The starting design is a 116-residue nanobody directed at the ribonuclease VapC from Glycomyces.

Target sequence: MIVLDTNVISEISNPNGNERVYTWFGYLSKRKTAVTAVTVGEAWEGIVRLDEGARRKRLTDDFEGMLQEFFSGRVLPYDHAAAQHYAIISVKRSAAGLPIDKPDAQIAAICAARGFTLATRNIKDFIGTGIELINPWE

Starting nanobody: QVQLVESGGGLVQPGGRLRLSCAASGFTFYIYSMQWYRQSPGTERELVAAIRISDGSTDYGDSVKGRFTISRDNAKTTVYLEMNSLKPEDTATYYCSALVLFAEYWGRGTQVTVSS

Here is the predicted structure of the unmutated complex.
């Protein structure tokens, strides 16, 4: 299972996006990809910031439909097991003098709790978290 | 590269008709939905019509219901807006958009002018 970080999703969705990332994603089975609830929350935040109206309602309905169609059962929760991994990751990174941002630590913790690989451009932000990393740009 | 290219805009008399097209290219994965928005100077973009690509379900802005029809081609790469009974208040730049994963893509727009 490969968990897609926000920057991978943004690149895939960018009209000027990197062709190597597109090709890499094109080889993936839909059923072998997942996203975290942290990433999904960032996407919802963007929709909720829109004024109430027809556009916000449309994006809300479409985003819900898209999650169900593409990621049914593969929107990974920040649950109790992830919270335990978060604490370990956060303390180890802080002790090493390389503090990790809370959202990134939560994403890493979700991956660690499940033994899943994270696809991200920002490999250095996740070094020492104990999870497997793929950089689709390389 | 991913592109949305609108075409079919122009000048038309009140009561006339136009057909807009939006061709999507360069998408390596699923487009969930495509939409038409319009904007006049000094106003916000207004939803005109939307279509879900997988099942063809549609939605319309209140001001165009019964006059405009959104549809898609068999290859699901082009959407159309059939505009009938055009009114001067339909004058605007019409923008195509596509929802892909967590991002919304936009075309450059095409001008529709309804005038005598």
């Amino acid at each position: 299972m490969i968990v897609l970080d926000t920057n991978v999703i943004s690149e895939i969705s960018n009209p000027n996006g990197n062709e190597r990332v597109y090709t890499w994603f094109g080889y993936l089975s839909k059923r072998k990809t997942a996203v975290t609830a942290v990433t999904v929350g960032e996407a919802w935040e963007g929709i909720v910031r829109l004024d109430e109206g027809a556009r916000r309602k449309r994006l809300t309905d479409d985003f819900e439909g898209m999650l169900q169609e593409f990621f049914s059962g593969r929107v990974l929760p920040y649950d109790h097991a992830a919270a335990q991994h978060y604490a370990i990751i956060s303390v180890k990174r802080s002790a090493a003098g390389l503090p990790i941002d809370k959202p990134d630590a939560q994403i890493a913790a979700i991956c660690a709790a499940r033994g899943f690989t994270l696809a991200t451009r920002n490999i250095k932000d996740f070094i020492g978290t104990g999870i497997e990393l793929i950089n689709p740009w390389e | 590269q991913v592109q949305l290219v609108e075409s079919g805009g122009g000048l038309v008399q009140p009561g006339g008709r136009l057909r807009l097209s939006c061709a999507a290219s360069g998408f390596t994965f699923y487009i969930y939905s495509m939409q038409w928005y319009r904007q006049s100077p000094g106003t916000e973009r207004e939803l005109v019509a939307a279509i879900r690509i997988s099942d063809g379900s549609t939605d319309y802005g209140d001001s165009v219901k019964g006059r405009f029809t959104i549809s898609r081609d068999n290859a699901k790469t082009t959407v159309y807006l059939e505009m009938n009974s055009l009114k001067p208040e339909d004058t605007a730049t019409y923008y195509c958009s596509a929802l892909v994963l967590f991002a919304e893509y936009w075309g450059r727009g095409t001008q529709v002018t309804v005038s005598s």

Residues are numbered sequentially along each chain. The structures and outcomes described here all come from computation and have not been checked by experiment.

The nanobody sits on a largely helical surface. In its third binding loop, CDR3, Phe102 nestles among the target's hydrophobic Ile9, Val35, Ala43, Phe63, Leu67 and Phe71. Nearby, the binder's Glu104 forms a salt bridge with target Arg55, and its Tyr105 hydrogen-bonds to the target backbone at Ile12, Ser13 and Asn14. In CDR1, Tyr32 lies against the target's Asp62, Gly65 and Met66, while Ser33 hydrogen-bonds to that same aspartate. This design is the first running best.

## Candidate 1

The variant with tyrosine 32 to phenylalanine and arginine 52 to glycine is predicted to bind the target worse. One swap removes a hydroxyl from CDR1, and the other removes a CDR2 side chain that only grazes target Arg58. No reliable pose emerges, so the new contacts are unknown.

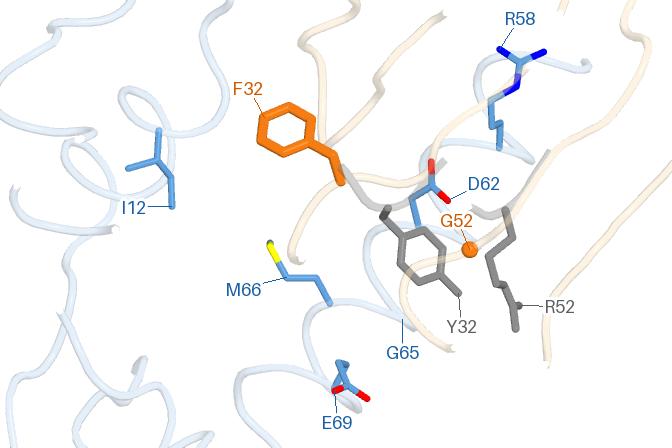
Tyrosine 32 to phenylalanine and arginine 52 to glycine near target Arg58, Asp62 and Met66, with old side chains gray, new ones orange and target residues blue. Only one of the repeated predictions is pictured each time, with dashes for its possible hydrogen bonds; the text goes by what most predictions agree on, which may be fewer bonds.

## Candidate 2

In silico, tyrosine 32 to serine with glutamate 104 to tyrosine should lower affinity. The pair gives up the ring lying on target Met66 and the charge that pairs with target Arg55. Either could matter, but the pose is too uncertain to tell.

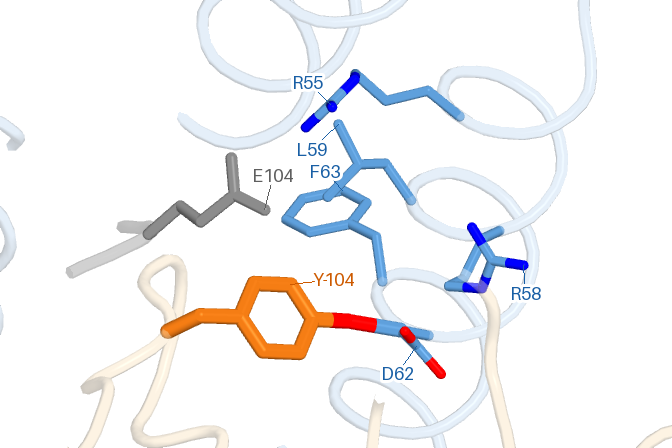
Glutamate 104 to tyrosine beside target Arg55, Arg58 and Leu59.

## Candidate 3

Summed up in a word, the prediction for isoleucine 51 to glycine, arginine 52 to tyrosine and valine 100 to tyrosine is worse. The first two residues originally brush target Arg58, and the third brushes target Ser13 and Met66. Such light contacts do not explain the loss, and the variant cannot be placed with confidence.

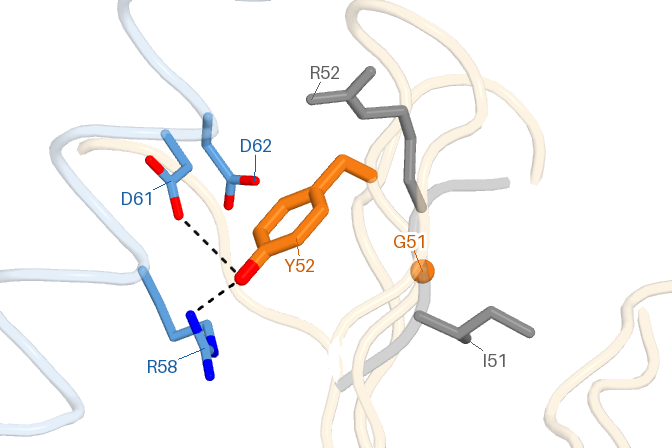
Isoleucine 51 to glycine and arginine 52 to tyrosine near target Arg58, Asp61 and Asp62.

## Candidate 4

For leucine 101 to methionine with tyrosine 105 to glutamine, the computed result is a large gain in binding over the running best. Leu101 hardly reaches the target, whereas the longer, more flexible methionine settles against target Phe70 and Phe71. Gln105 keeps a hydrogen bond to the backbone of target Ser13 and contact with Pro15, losing the other backbone bonds.

Elsewhere, the binder's Gln1 and Phe27 now meet target Tyr22. Its Tyr30 replaces Phe29 against target Phe25 and loses a hydrogen bond to Glu69. The gain may reflect this wider resettling, and neither swap can be credited alone. Both are carried forward.

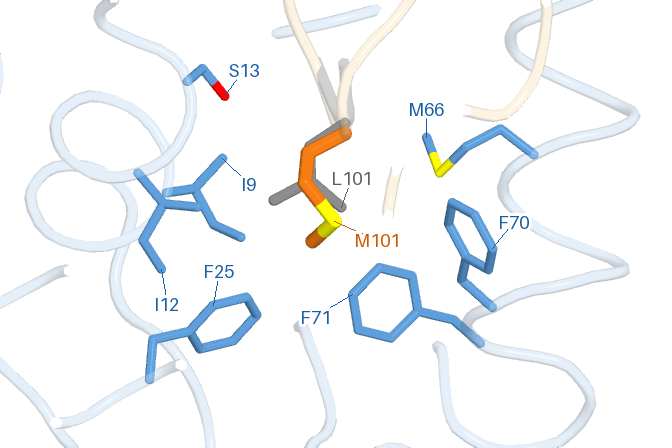
Leucine 101 to methionine among target Ile12, Met66, Phe70 and Phe71.

## Candidate 5

Set against the running best, the variant with phenylalanine 29 to valine, tyrosine 32 to leucine and serine 33 to proline is far inferior in predicted binding. It strips two rings from CDR1, and proline cannot donate the hydrogen bond that Ser33 gives target Asp62. Proline may also distort the loop, though there is no trustworthy pose to show it.

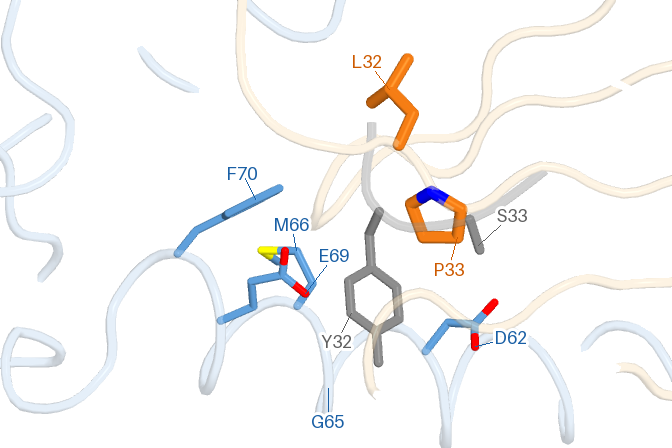
Tyrosine 32 to leucine and serine 33 to proline near target Asp62 and Met66, with the variant laid onto the earlier design's pose.

## Candidate 6

One would expect tyrosine 32 to phenylalanine, on its own, to bind much more weakly than the running best. The ring still rests on target Asp62, Gly65 and Met66, but no longer touches Glu69, which Tyr32 reaches in the running best. A hydroxyl can suit such acidic surroundings, yet this small change in contacts hardly explains so large a drop.

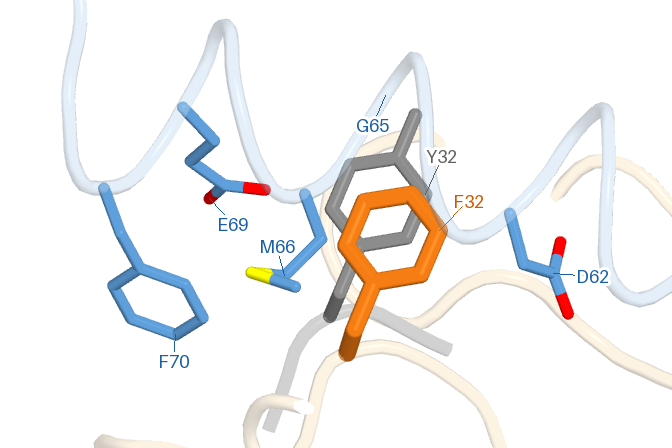
Tyrosine 32 to phenylalanine beside target Asp62, Gly65, Met66 and Glu69.

## Candidate 7

The variant with tyrosine 30 to glutamate and isoleucine 31 to valine is modelled as binding worse. Glu30 gains a salt bridge to target Lys30 and touches Phe70, but abandons Phe25. Val31 loses the isoleucine's faint contact with target Phe70. The binder's Phe27 also leaves target Tyr22, while its Leu47 and Ala50 gain contacts. The new ion pair perhaps fails to repay the lost aromatic packing.

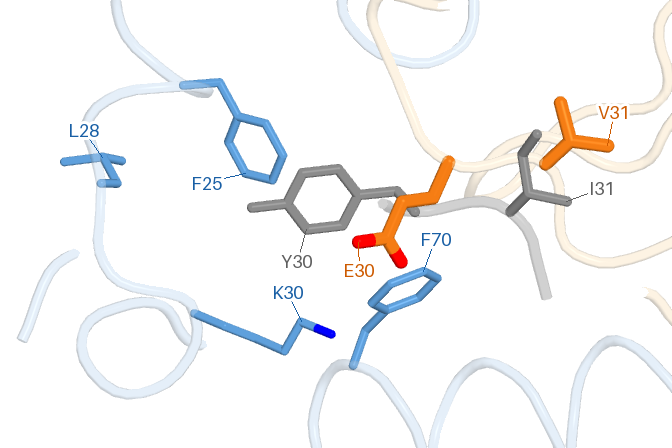
Tyrosine 30 to glutamate and isoleucine 31 to valine near target Phe25, Lys30 and Phe70.

## Candidate 8

In silico, tyrosine 32 to leucine should sharply lower affinity. Leucine offers neither the flat ring nor the hydroxyl that tyrosine lays along the target helix, but without a dependable pose the cause stays open. This swap alone is enough for a loss like that of candidate 5.

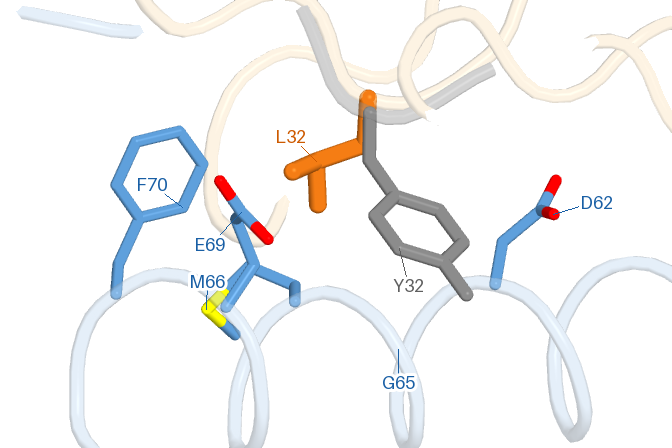
Tyrosine 32 to leucine near target Asp62, Gly65, Met66 and Glu69.

## Candidate 9

The one-word forecast for tyrosine 32 to serine is worse. The short side chain touches only target Met66, giving up Asp62, Gly65 and Glu69. The binder's Ser33 and Gln35 gain contacts with target Asp62, and its Ala50 with Arg58, which may explain why the loss is milder than with leucine.

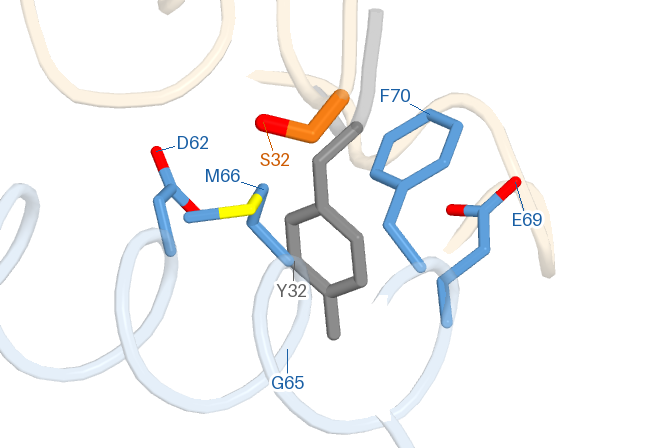
Tyrosine 32 to serine beside target Met66 and its neighbors.

## Candidate 10

For isoleucine 31 to proline with glutamate 104 to aspartate, predicted binding shows a large loss relative to the running best. Proline constrains the CDR1 backbone, while aspartate shortens the side chain reaching target Arg55. The pose is unresolved, and the two effects cannot be separated.

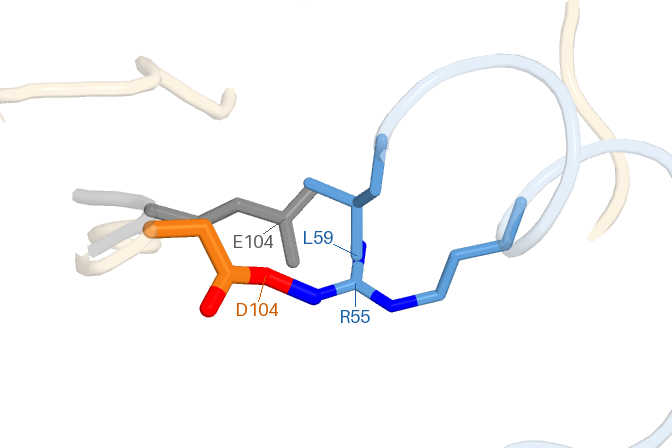
Glutamate 104 to aspartate near target Arg55 and Leu59.

## Candidate 11

Tyrosine 32 to phenylalanine with glutamine 105 to tyrosine proves far inferior to the running best in computed binding. The second swap restores the original residue beside target Ser13 and Pro15, but no convincing pose results. Since Phe32 alone brings a large loss, this says little about position 105.

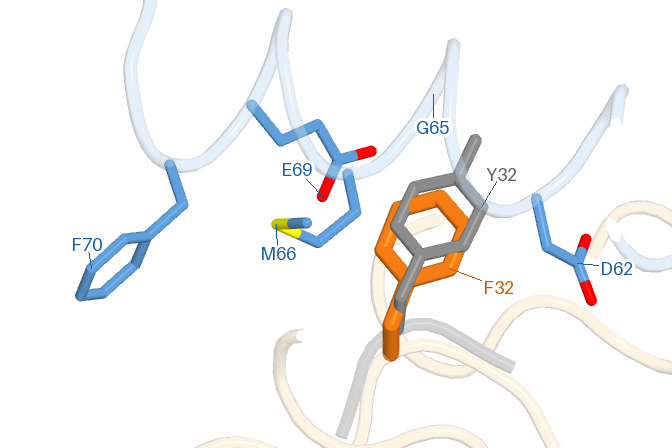
Tyrosine 32 to phenylalanine near target Asp62, Met66 and Glu69.

## Candidate 12

One would expect tyrosine 32 to valine to bind about as tightly as the running best. Valine keeps target Gly65 and Met66 but loses Asp62 and Glu69. Meanwhile, the binder's Phe27 picks up target Ile12 and Phe25, and its Phe29 meets target Lys30, possibly compensating. So neither a ring nor a hydroxyl is strictly required here, although the contacts do not fully explain why valine outdoes leucine. Tyr32 stays.

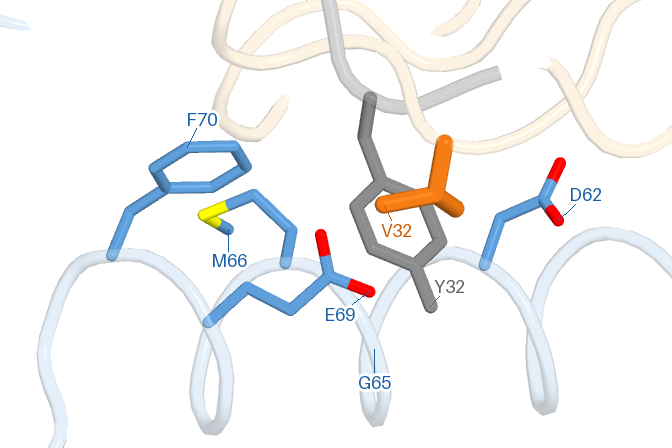
Tyrosine 32 to valine beside target Gly65 and Met66.

## Candidate 13

The leucine 99 to phenylalanine variant is predicted to bind better. In the running best, this CDR3 leucine rests only on target Asp62. The ring adds Leu59, Phe63 and Met66, probably covering hydrophobic surface that leucine leaves unused. The binder also gains contacts from Tyr30 to target Phe70 and from Met101 to Ile12, plus a hydrogen bond from Gln35 to Asp62. Phe99 is carried forward.

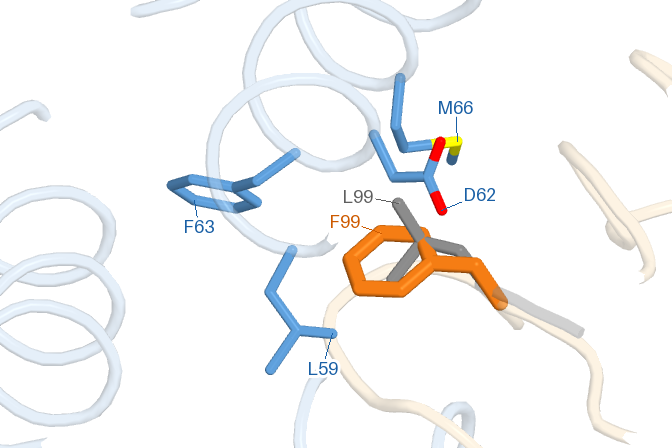
Leucine 99 to phenylalanine against target Leu59, Asp62, Phe63 and Met66.

## Candidate 14

In silico, serine 54 to tyrosine should lower affinity. This CDR2 serine hydrogen-bonds to target Glu69, whereas tyrosine merely leans on it. The binder's Arg52 gains a salt bridge to target Asp62, but its Gln35 loses a hydrogen bond there. A small donor seems to suit this carboxylate better than a bulky ring.

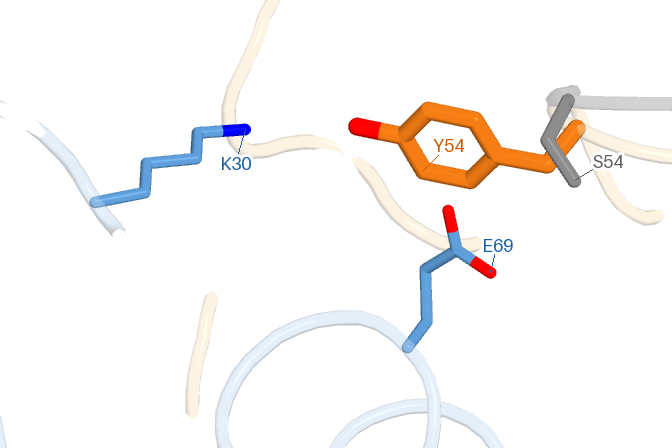
Serine 54 to tyrosine near target Lys30 and Glu69.

## Candidate 15

In a word, phenylalanine 29 to glycine, alanine 50 to tyrosine and glutamate 104 to aspartate together are predicted to be better. Position 29 trades contact with target Gly26 for a backbone hydrogen bond to target Lys30. Where Ala50 only skims target Arg58, Tyr50 lies against Arg58 and Asp62 and hydrogen-bonds to the latter. Asp104 leaves target Leu59 but forms salt bridges with both Arg55 and Arg58.

These polar gains apparently outweigh two lost hydrogen bonds, from binder Gln35 to target Asp62 and from the backbone of binder Phe102 to target Ser13. All three swaps are kept, with the credit undivided. Asp104's presence here casts suspicion on the proline in candidate 10, though the surrounding sequence differs.

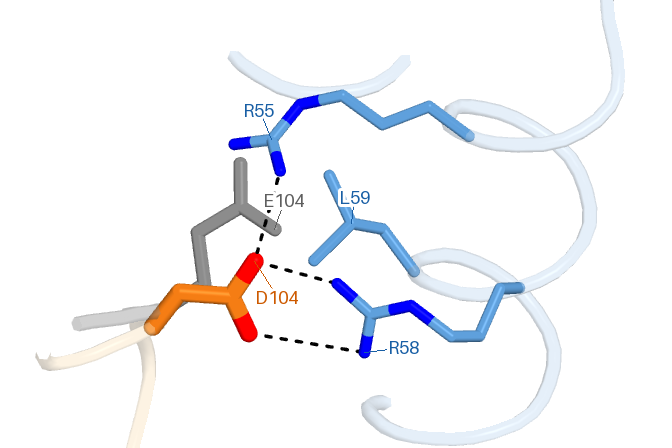
Glutamate 104 to aspartate beside target Arg55, Arg58 and Leu59.

## Candidate 16

For tyrosine 32 to isoleucine with serine 54 to lysine, the modelled result is a loss in binding relative to the running best. Ile32 exchanges target Gly65 for Phe70, and the binder's Phe99 slips off target Met66, which may contribute. Despite its complementary charge, Lys54 only brushes target Glu69, as Ser54 now does in the running best.

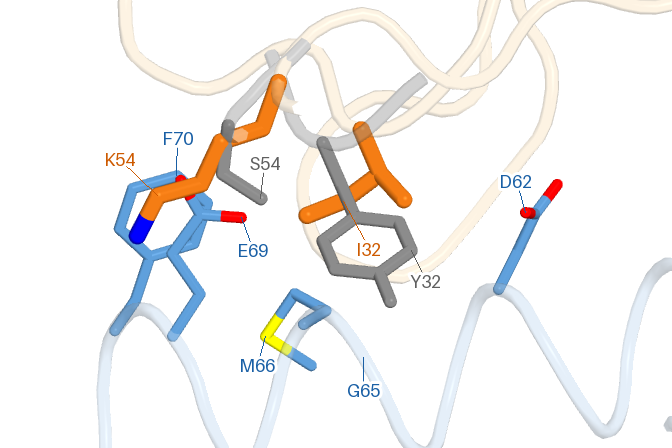
Tyrosine 32 to isoleucine and serine 54 to lysine near target Met66, Glu69 and Phe70.

## Candidate 17

Set against the running best, methionine 101 to leucine is essentially indistinguishable in predicted binding. Leucine keeps the methionine's current contacts with target Phe25 and Phe71 and adds Ile12. Either hydrophobic side chain appears to serve, which cautions against crediting methionine for candidate 4's gain. Met101 stays.

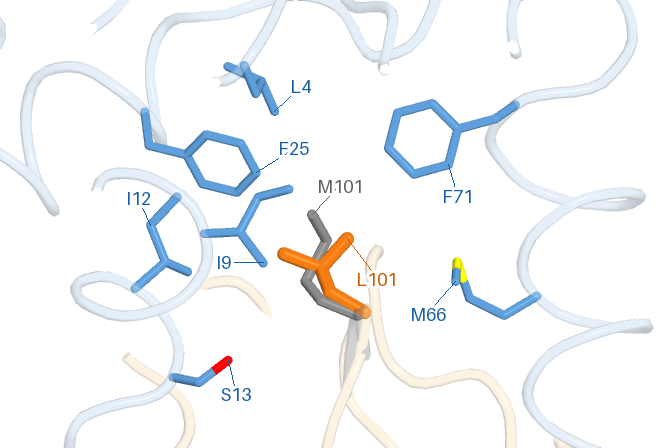
Methionine 101 to leucine among target Ile12, Phe25 and Phe71.

## Candidate 18

One would expect tyrosine 32 to aspartate with phenylalanine 99 to arginine to bind far more weakly than the running best. Aspartate would bring negative charge near target Asp62 and Glu69, and arginine would put charge against the hydrophobic Leu59, Phe63 and Met66. Both are plausible penalties, but no credible pose is available to confirm them.

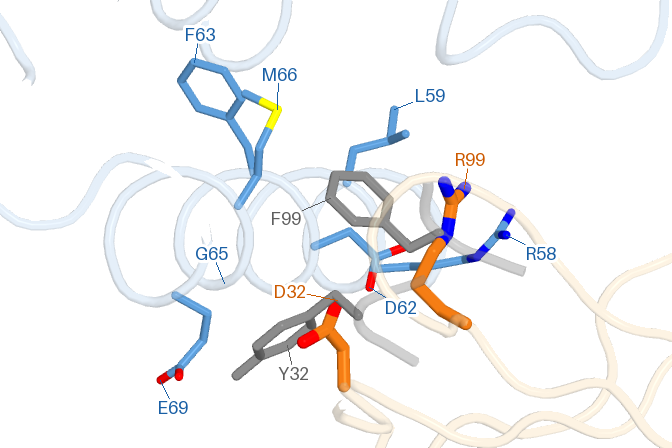
Tyrosine 32 to aspartate and phenylalanine 99 to arginine near target Leu59, Asp62, Phe63, Met66 and Glu69.

## The overall best

Candidate 15 is the overall best, with a confidently modelled interface and far better predicted binding than the start. It carries the swaps from candidates 4, 13 and 15.

Final nanobody: QVQLVESGGGLVQPGGRLRLSCAASGFTGYIYSMQWYRQSPGTERELVAYIRISDGSTDYGDSVKGRFTISRDNAKTTVYLEMNSLKPEDTATYYCSAFVMFADQWGRGTQVTVSS

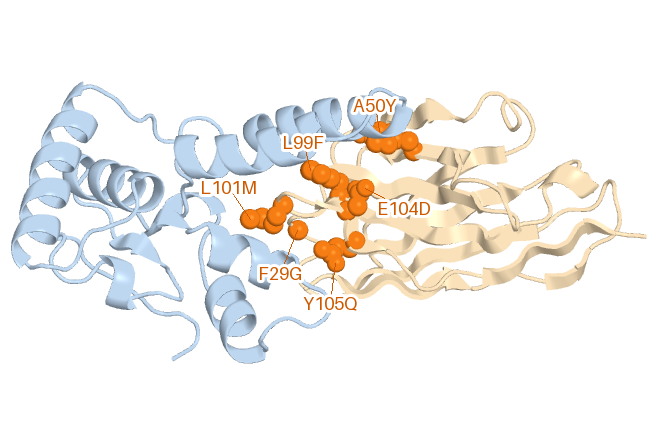
The final complex, with the target pale blue, the binder pale orange and side chains that differ from the start as orange spheres.

## What this target wants

The predictions favor a hydrophobic CDR3 core. Phe99 covers the target's Leu59, Phe63 and Met66, while methionine or leucine at 101 meets its Phe25 and Phe71. Phe102, never varied, sits among target Ile9, Ala43, Phe63, Met66 and Leu67.

Around that core, they favor matched polar groups: an acid at binder position 104 for target Arg55 and Arg58, Ser33 and Tyr50 as donors to target Asp62, and Gln105 for the backbone of target Ser13. In CDR1, the rings of Phe27 and Tyr30 cover target Tyr22 and Phe25, and the Gly29 backbone bonds to target Lys30. Support for Gly29, Tyr50, Asp104 and Gln105 comes only from combined swaps.

At binder position 32, the predictions favor tyrosine, with valine the only replacement that holds level. They argue against phenylalanine, leucine or serine there, and against tyrosine at 54. Less certainly, since other swaps accompany them, they also disfavor proline at 31 or 33, negative charge at 30 or 32, and arginine at 99.